Substitutions in a nanobody against the A-factor receptor protein

The target is the A-factor receptor protein of Streptomyces. The site is a mostly helical surface where charged side chains surround a cysteine and a tryptophan.

Target sequence: MVRQERAARTRRSLIRAAAETFAEVGFVPASLTVISKRAGVSNGALHFHFANKGVLAEAVEAEAAETVRRLTESARARQGDSLQAVVDATHELMAALAQDVVVRGGFGLAGDIARRAVSPLHKEWQRWVEDSLCRAESSGALARGVPWTVAARVIVAATTGFEVLGGRDASWLSRQNITRSWELLLPLLADRRDLGTLLCAGSRPPAAAPEPSLVPEPELTPAPASAPEQAWGTFGH

Starting nanobody: QVQLQESGGGLVQAGGSLRLSCAASGSSISDAAAGWYRQAPGKQREFVAISLHGKTYYAGSVKGRFTISRDNAKNTVYLQMNSLEPEDTAVYYCNVYLDGVNYWGQGTQVTVSA

The two are predicted to dock like this:
């Protein structure tokens, strides 16, 4: 019993350390020695749990996929066939990318040239979005003349872009950015009768962090440069 | 490229049944979204039914009366239409969405007389 609990804790520590390492440097440069040190365990303990780096990457991807499954199932359960399910799931996915290194590492692997052919996360998200838009079309929730196939491509492309850009600039994942994106898109996608009831900011408040995150809100405007431009040599009298 | 051949349309009395077929060639549609749309005279083309990811979806106006199915071995999609009403009169189009591209059949006329 104690040995099973200790082994499970070690496995979780290795998965998180691997996710951090993959997110920082990518799959190919990631070192199992660095991962084991980051997890606070020996190389031997790592190899007891994971035969190689590929198996460890699969574990990161599987845990990230489970998180995505939970958030999409929760959104469906609350919102049924409504486009609100898609709005809610996009907010929750971006929040998970911002707050959960395993999710960020898993999606990073999905975009990594060495892993993307076998990594499941982009395909699983795409399938869920497609199913959700078919539900919306069958229930009359899409605007007339909006093909569900085009709506799905736009949503998947935008959310993948936010995920990729968010790896370098967390403001792409912010609730404000996602809300403003839906304010632009929903009037084009949603049936007019439903549009007034859809909450672009999502229907759930974001999960509270245990302590304040030091991730700042995006700045609205950088200060303009005050130095004069060069290239006015003809004006020097 | 995918080519789609529709068949099974015709004239039927209200309350009757028809079965539409859409045979695909050029590529397998087993992983594709495949379905049916219809267009009545003077109206926009509208969704009827689709088979996607092992699930089926129907427009509210046909739910319970129409059944979409597929036979991947024959590369064919079917629409069984029961309890037909005059409002079901339209040209029915097969649609396949594969690899980011929508393919359409030529359409088959269904006419339901009172």

Every structure and outcome here reflects how a computational model sees the interface, and none was measured in a laboratory. Residues are numbered sequentially along each chain, without an antibody scheme.

At the start, the binder's CDR2 loop lies against target residues from R127 to R135 and reaches W148, while CDR3 meets target T149. Each variant alters the best design so far, which is replaced only when a variant comes out ahead.

1. What does A33V/Y97N do to the starting nanobody? Prediction: It comes out far behind. Originally, A33 in CDR1 rests on target W148, and Y97 in CDR3 on target T149. The variant cannot be placed reliably, so its contacts are unknown. Valine may crowd the tryptophan, or asparagine may offer too little surface.

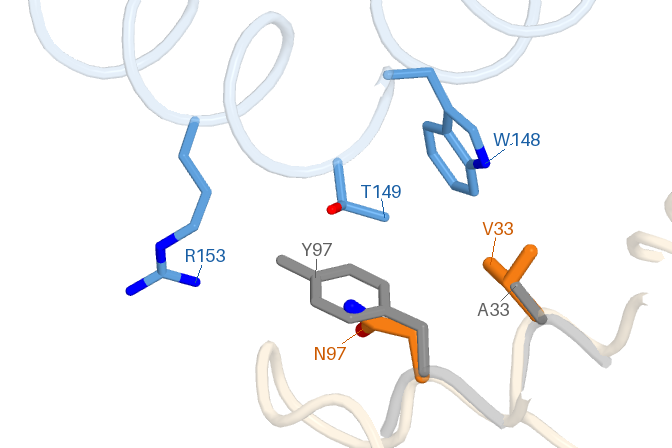
A33V/Y97N is laid onto the earlier pose near target W148, T149 and R153, with old side chains gray, new ones orange and target residues blue. Each close-up shows one of several predicted models, with close polar atoms joined by dashes; the text counts only contacts that most of the models share.

2. How does L52Y/Y58F in CDR2 fare? Prediction: Predicted affinity decreases sharply. Binder L52 touches target E130, C134 and W148, whereas tyrosine meets only E130, with a hydrogen bond. Binder H53 loses its hydrogen bonds to target E130 and D131, although binder Y57 gains one to D131. Position 58 only grazes target S138 either way, so the bulky ring at 52 is the likelier cause.

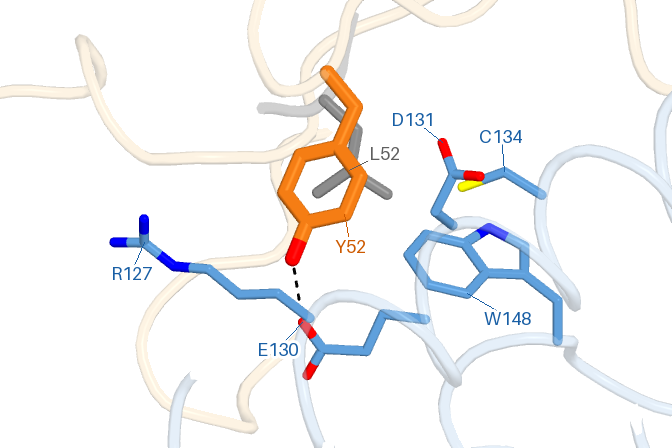
L52Y is shown with target E130, D131, C134 and W148.

3. What follows from H53Y/K55R, also in CDR2? Prediction: The variant comes out behind. Tyrosine keeps the histidine's hydrogen bond to target E130 but not the one to D131, which bonds to binder Y57 instead. Binder L52 also slips off target W148. Arginine at 55 behaves like lysine, forming a salt bridge with target D131 close to the like-charged R135. The compact histidine, with its ring nitrogens, may be better at spanning neighboring acids.

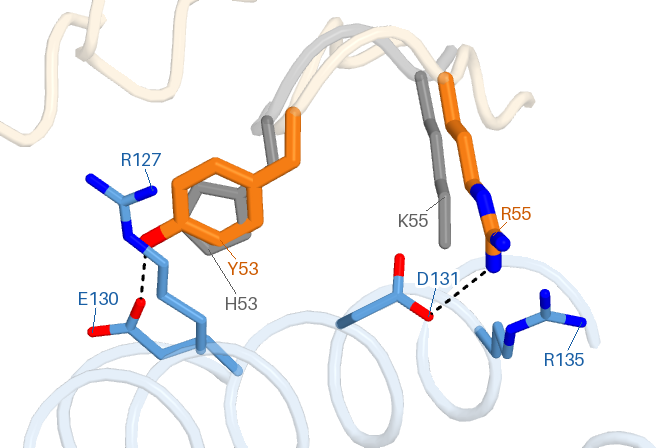
H53Y/K55R appears beside target R127, E130, D131 and R135.

4. What happens with Y57N/Y58F? Prediction: There is a large decrease in predicted affinity. In the starting CDR2, Y57 lies against target C134 and R135, while Y58 is peripheral. No dependable pose emerges for the variant. A short amide probably cannot cover the surface that the ring at 57 does, though neither substitution is tested alone.

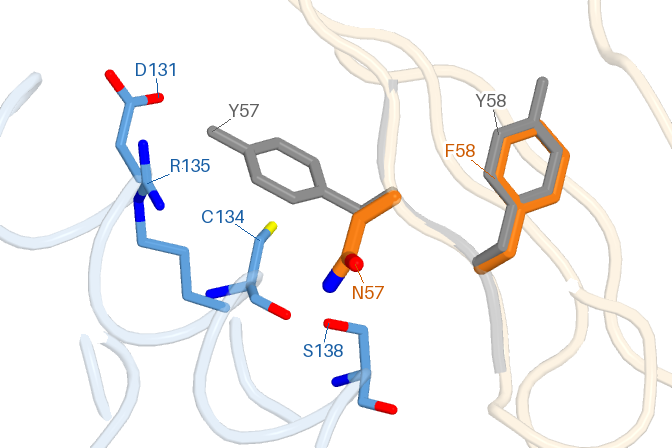
Y57N/Y58F is overlaid on the earlier pose near target C134, R135 and S138.

5. Where does Y58N/Y97N land? Prediction: It lands behind the starting design. Binder N58 still skims target S138, and N97 still touches target T149, but binder N102 loses its hydrogen bond to that threonine. The tyrosine at 97 may help hold CDR3 in position for this bond.

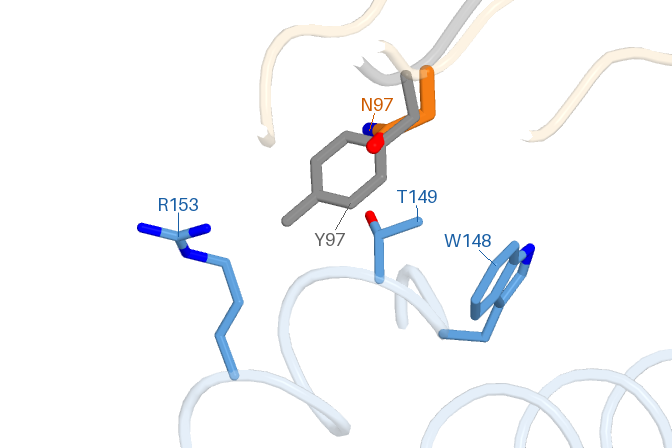
Y97N is drawn with target W148, T149 and R153.

6. What is the effect of H53Y/G54D? Prediction: Predicted affinity decreases. Binder Y53 touches target R127 and hydrogen-bonds to E130, but again gives up D131, which bonds to binder Y57. Position 54 makes no lasting target contact as either glycine or aspartate. The repeated pattern suggests that the bond from Y57 does not replace the histidine's.

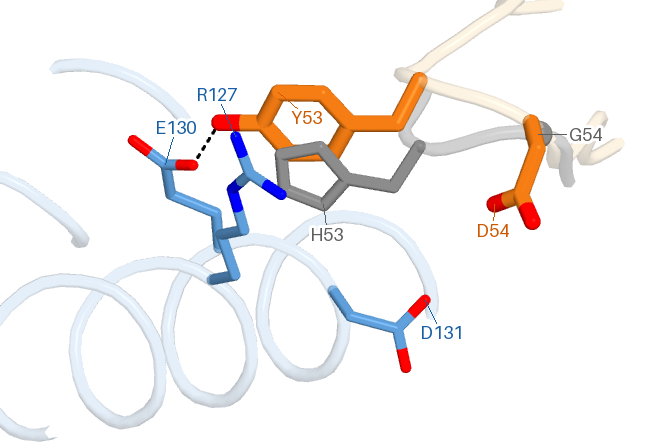
H53Y/G54D is seen with target R127, E130 and D131.

7. How does L52A/Y97R compare? Prediction: It falls far behind. The binder has no reliable placement, so any reason is an inference. Alanine removes most of the side chain that meets target E130, C134 and W148. Arginine replaces the ring on target T149 with a positive charge that target R153 might repel.

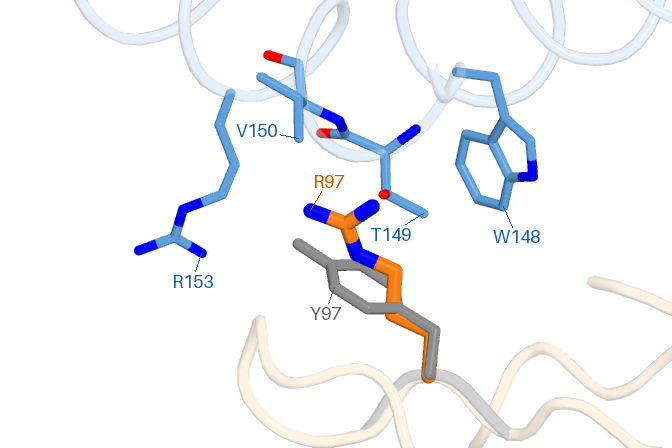
Y97R is superimposed on the earlier pose beside target W148, T149 and R153.

8. What comes of L52I/Y58R? Prediction: This variant comes out ahead and becomes the best design so far. Isoleucine at 52 keeps the leucine's contacts with target C134 and W148 while leaving E130, and binder framework residue Y37 gains a hydrogen bond to W148. R58, like the tyrosine before it, only brushes target S138. Isoleucine's branching may suit this nonpolar patch, but the gain cannot be assigned to either substitution.

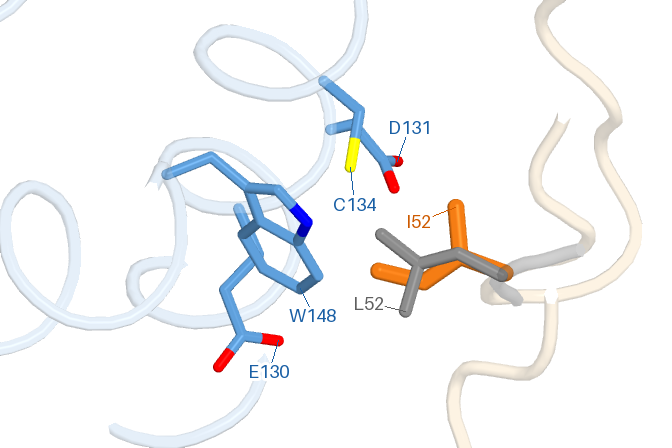
L52I is shown among target E130, D131, C134 and W148.

9. What does adding I50V/A59R in CDR2 do? Prediction: Predicted affinity increases, and both substitutions are carried forward with L52I/Y58R. The smaller valine stays on target C134 but no longer reaches W148. Position 59 hardly meets target S138 before or after, yet neighboring binder R58 gains a backbone hydrogen bond to it. The pair may let this stretch of backbone settle closer to the target.

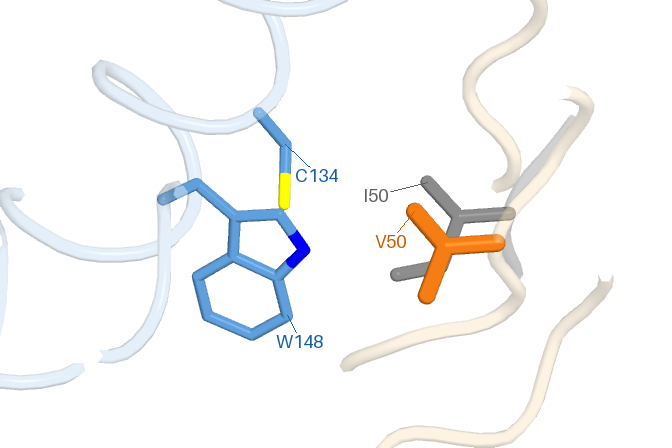
I50V appears with target C134 and W148.

10. How does the design respond to I52L/Y57K? Prediction: It comes out far behind the best design so far. In that design, binder I52 rests on target W148, and Y57 on target D131, C134 and R135. The variant yields no trustworthy pose. Because leucine is accommodated in the starting design, suspicion falls on lysine, which removes the ring and could put a positive charge beside R135.

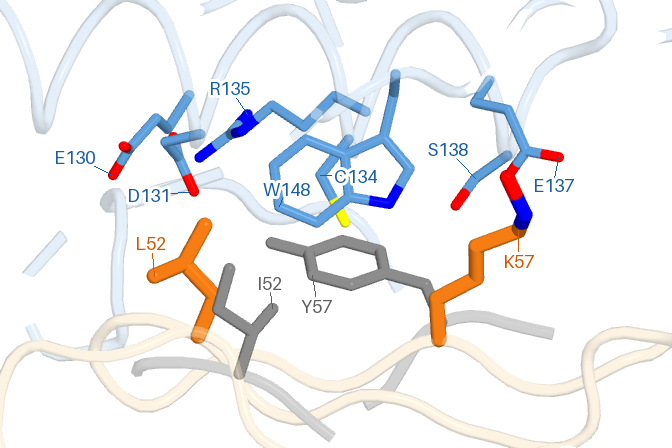
I52L/Y57K is drawn with target D131, C134, R135 and W148.

11. What about H53F/Y97E? Prediction: Predicted affinity decreases steeply. The modelled placement is too uncertain to show new contacts. Phenylalanine cannot make the histidine's hydrogen bonds to target E130 and D131, and glutamate replaces the aromatic surface against target T149 with a charge. Either could contribute.

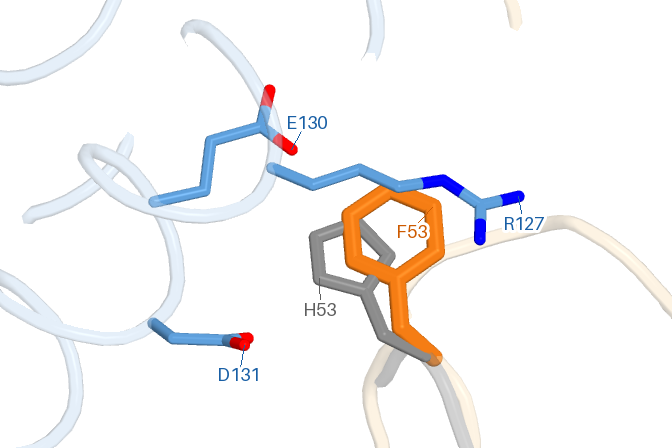
H53F is laid onto the earlier pose by target R127, E130 and D131.

12. Where does I52M/Y97V stand? Prediction: It ends up far behind. Methionine touches target E130 and C134 as well as the W148 that isoleucine meets, and valine keeps the contact with target T149. However, the pose shifts, binder V50 leaves C134, and binder N102 loses its hydrogen bond to T149. That bond also disappears in variant 5, again suggesting a supporting role for Y97.

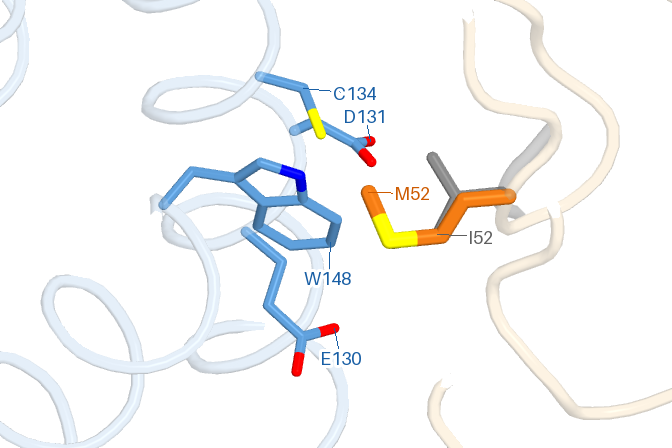
I52M is pictured with target E130, D131, C134 and W148.

13. What results from V50I/H53Y? Prediction: The pair decreases predicted affinity. Isoleucine at 50 regains target W148, binder Y97 also meets it, and binder I52 reaches target E130. Yet Y53 once more loses target D131 to binder Y57, and binder R58 and G60 lose their backbone hydrogen bonds to target S138. The added packing apparently does not make up for these polar contacts, even with binder K55 no longer close to target R135.

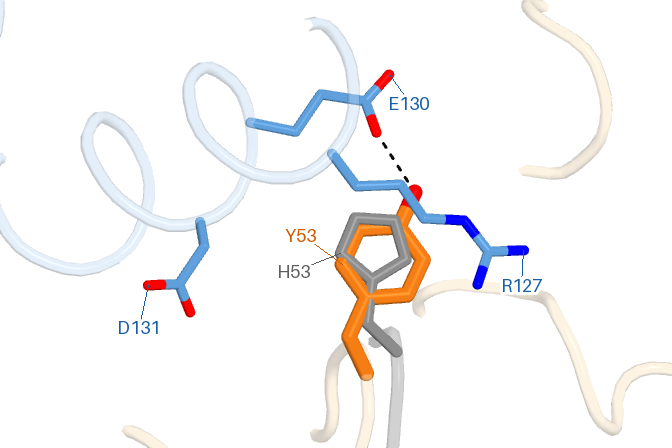
H53Y is shown near target R127, E130 and D131.

14. How does I52R/G100Y turn out? Prediction: It comes out far behind. Arginine at 52 keeps target W148, adds salt bridges to E130 and D131, and bonds to the backbone of R127. In CDR3, where glycine only grazes target R153, Y100 hydrogen-bonds to target Q126 and makes a backbone bond with R153. Binder Y37 gains a bond to target E137. Meanwhile, binder H53 trades its bonds to E130 and D131 for one to R127. Arginine may displace the histidine from these acids, at a cost that the new contacts do not repay.

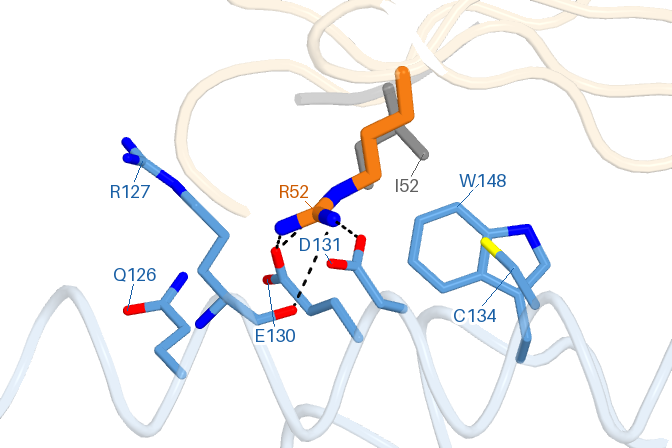
I52R is seen with target R127, E130, D131 and W148.

The best design overall is variant 9, which carries I50V/L52I/Y58R/A59R. It comes out ahead of the start in the prediction, and its interface is modelled with confidence.

Final nanobody: QVQLQESGGGLVQAGGSLRLSCAASGSSISDAAAGWYRQAPGKQREFVAVSIHGKTYRRGSVKGRFTISRDNAKNTVYLQMNSLEPEDTAVYYCNVYLDGVNYWGQGTQVTVSA

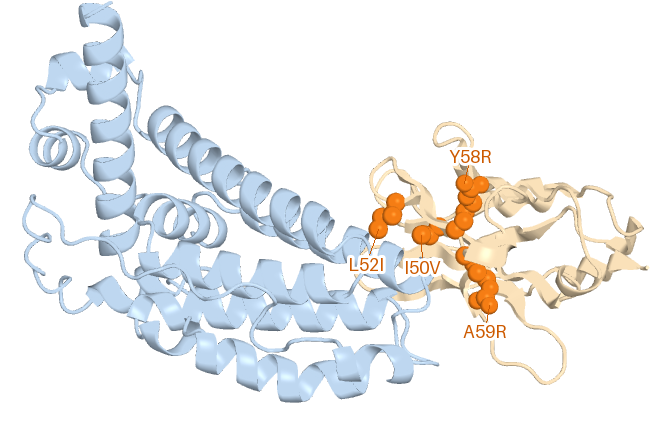
The whole final complex shows the target in pale blue and the binder in pale orange, with the I50V/L52I/Y58R/A59R side chains as orange spheres.

What does this target want from a binder? Since all substitutions come in pairs, preferences at single positions are inferred. The predictions favor an interface built on CDR2, with histidine at 53 spanning target E130 and D131, a positive side chain at 55 pairing with D131, and tyrosine at 57 covering C134 and R135. Against target C134 and W148 they favor compact nonpolar side chains, as in binder A33, V50 and I52. Binder positions 58 and 59 accept arginine, with backbone bonds from 58 and 60 holding target S138. In CDR3, they favor tyrosine at 97 on target T149, with N102 hydrogen-bonded to the same residue.

The predictions disfavor variants that put tyrosine or phenylalanine at 53, remove the ring at 57 or 97, or place a tiny, long or aromatic side chain at 52. They also favor keeping the hydrogen bonds to target E130, D131, S138 and T149 over adding contacts at their expense.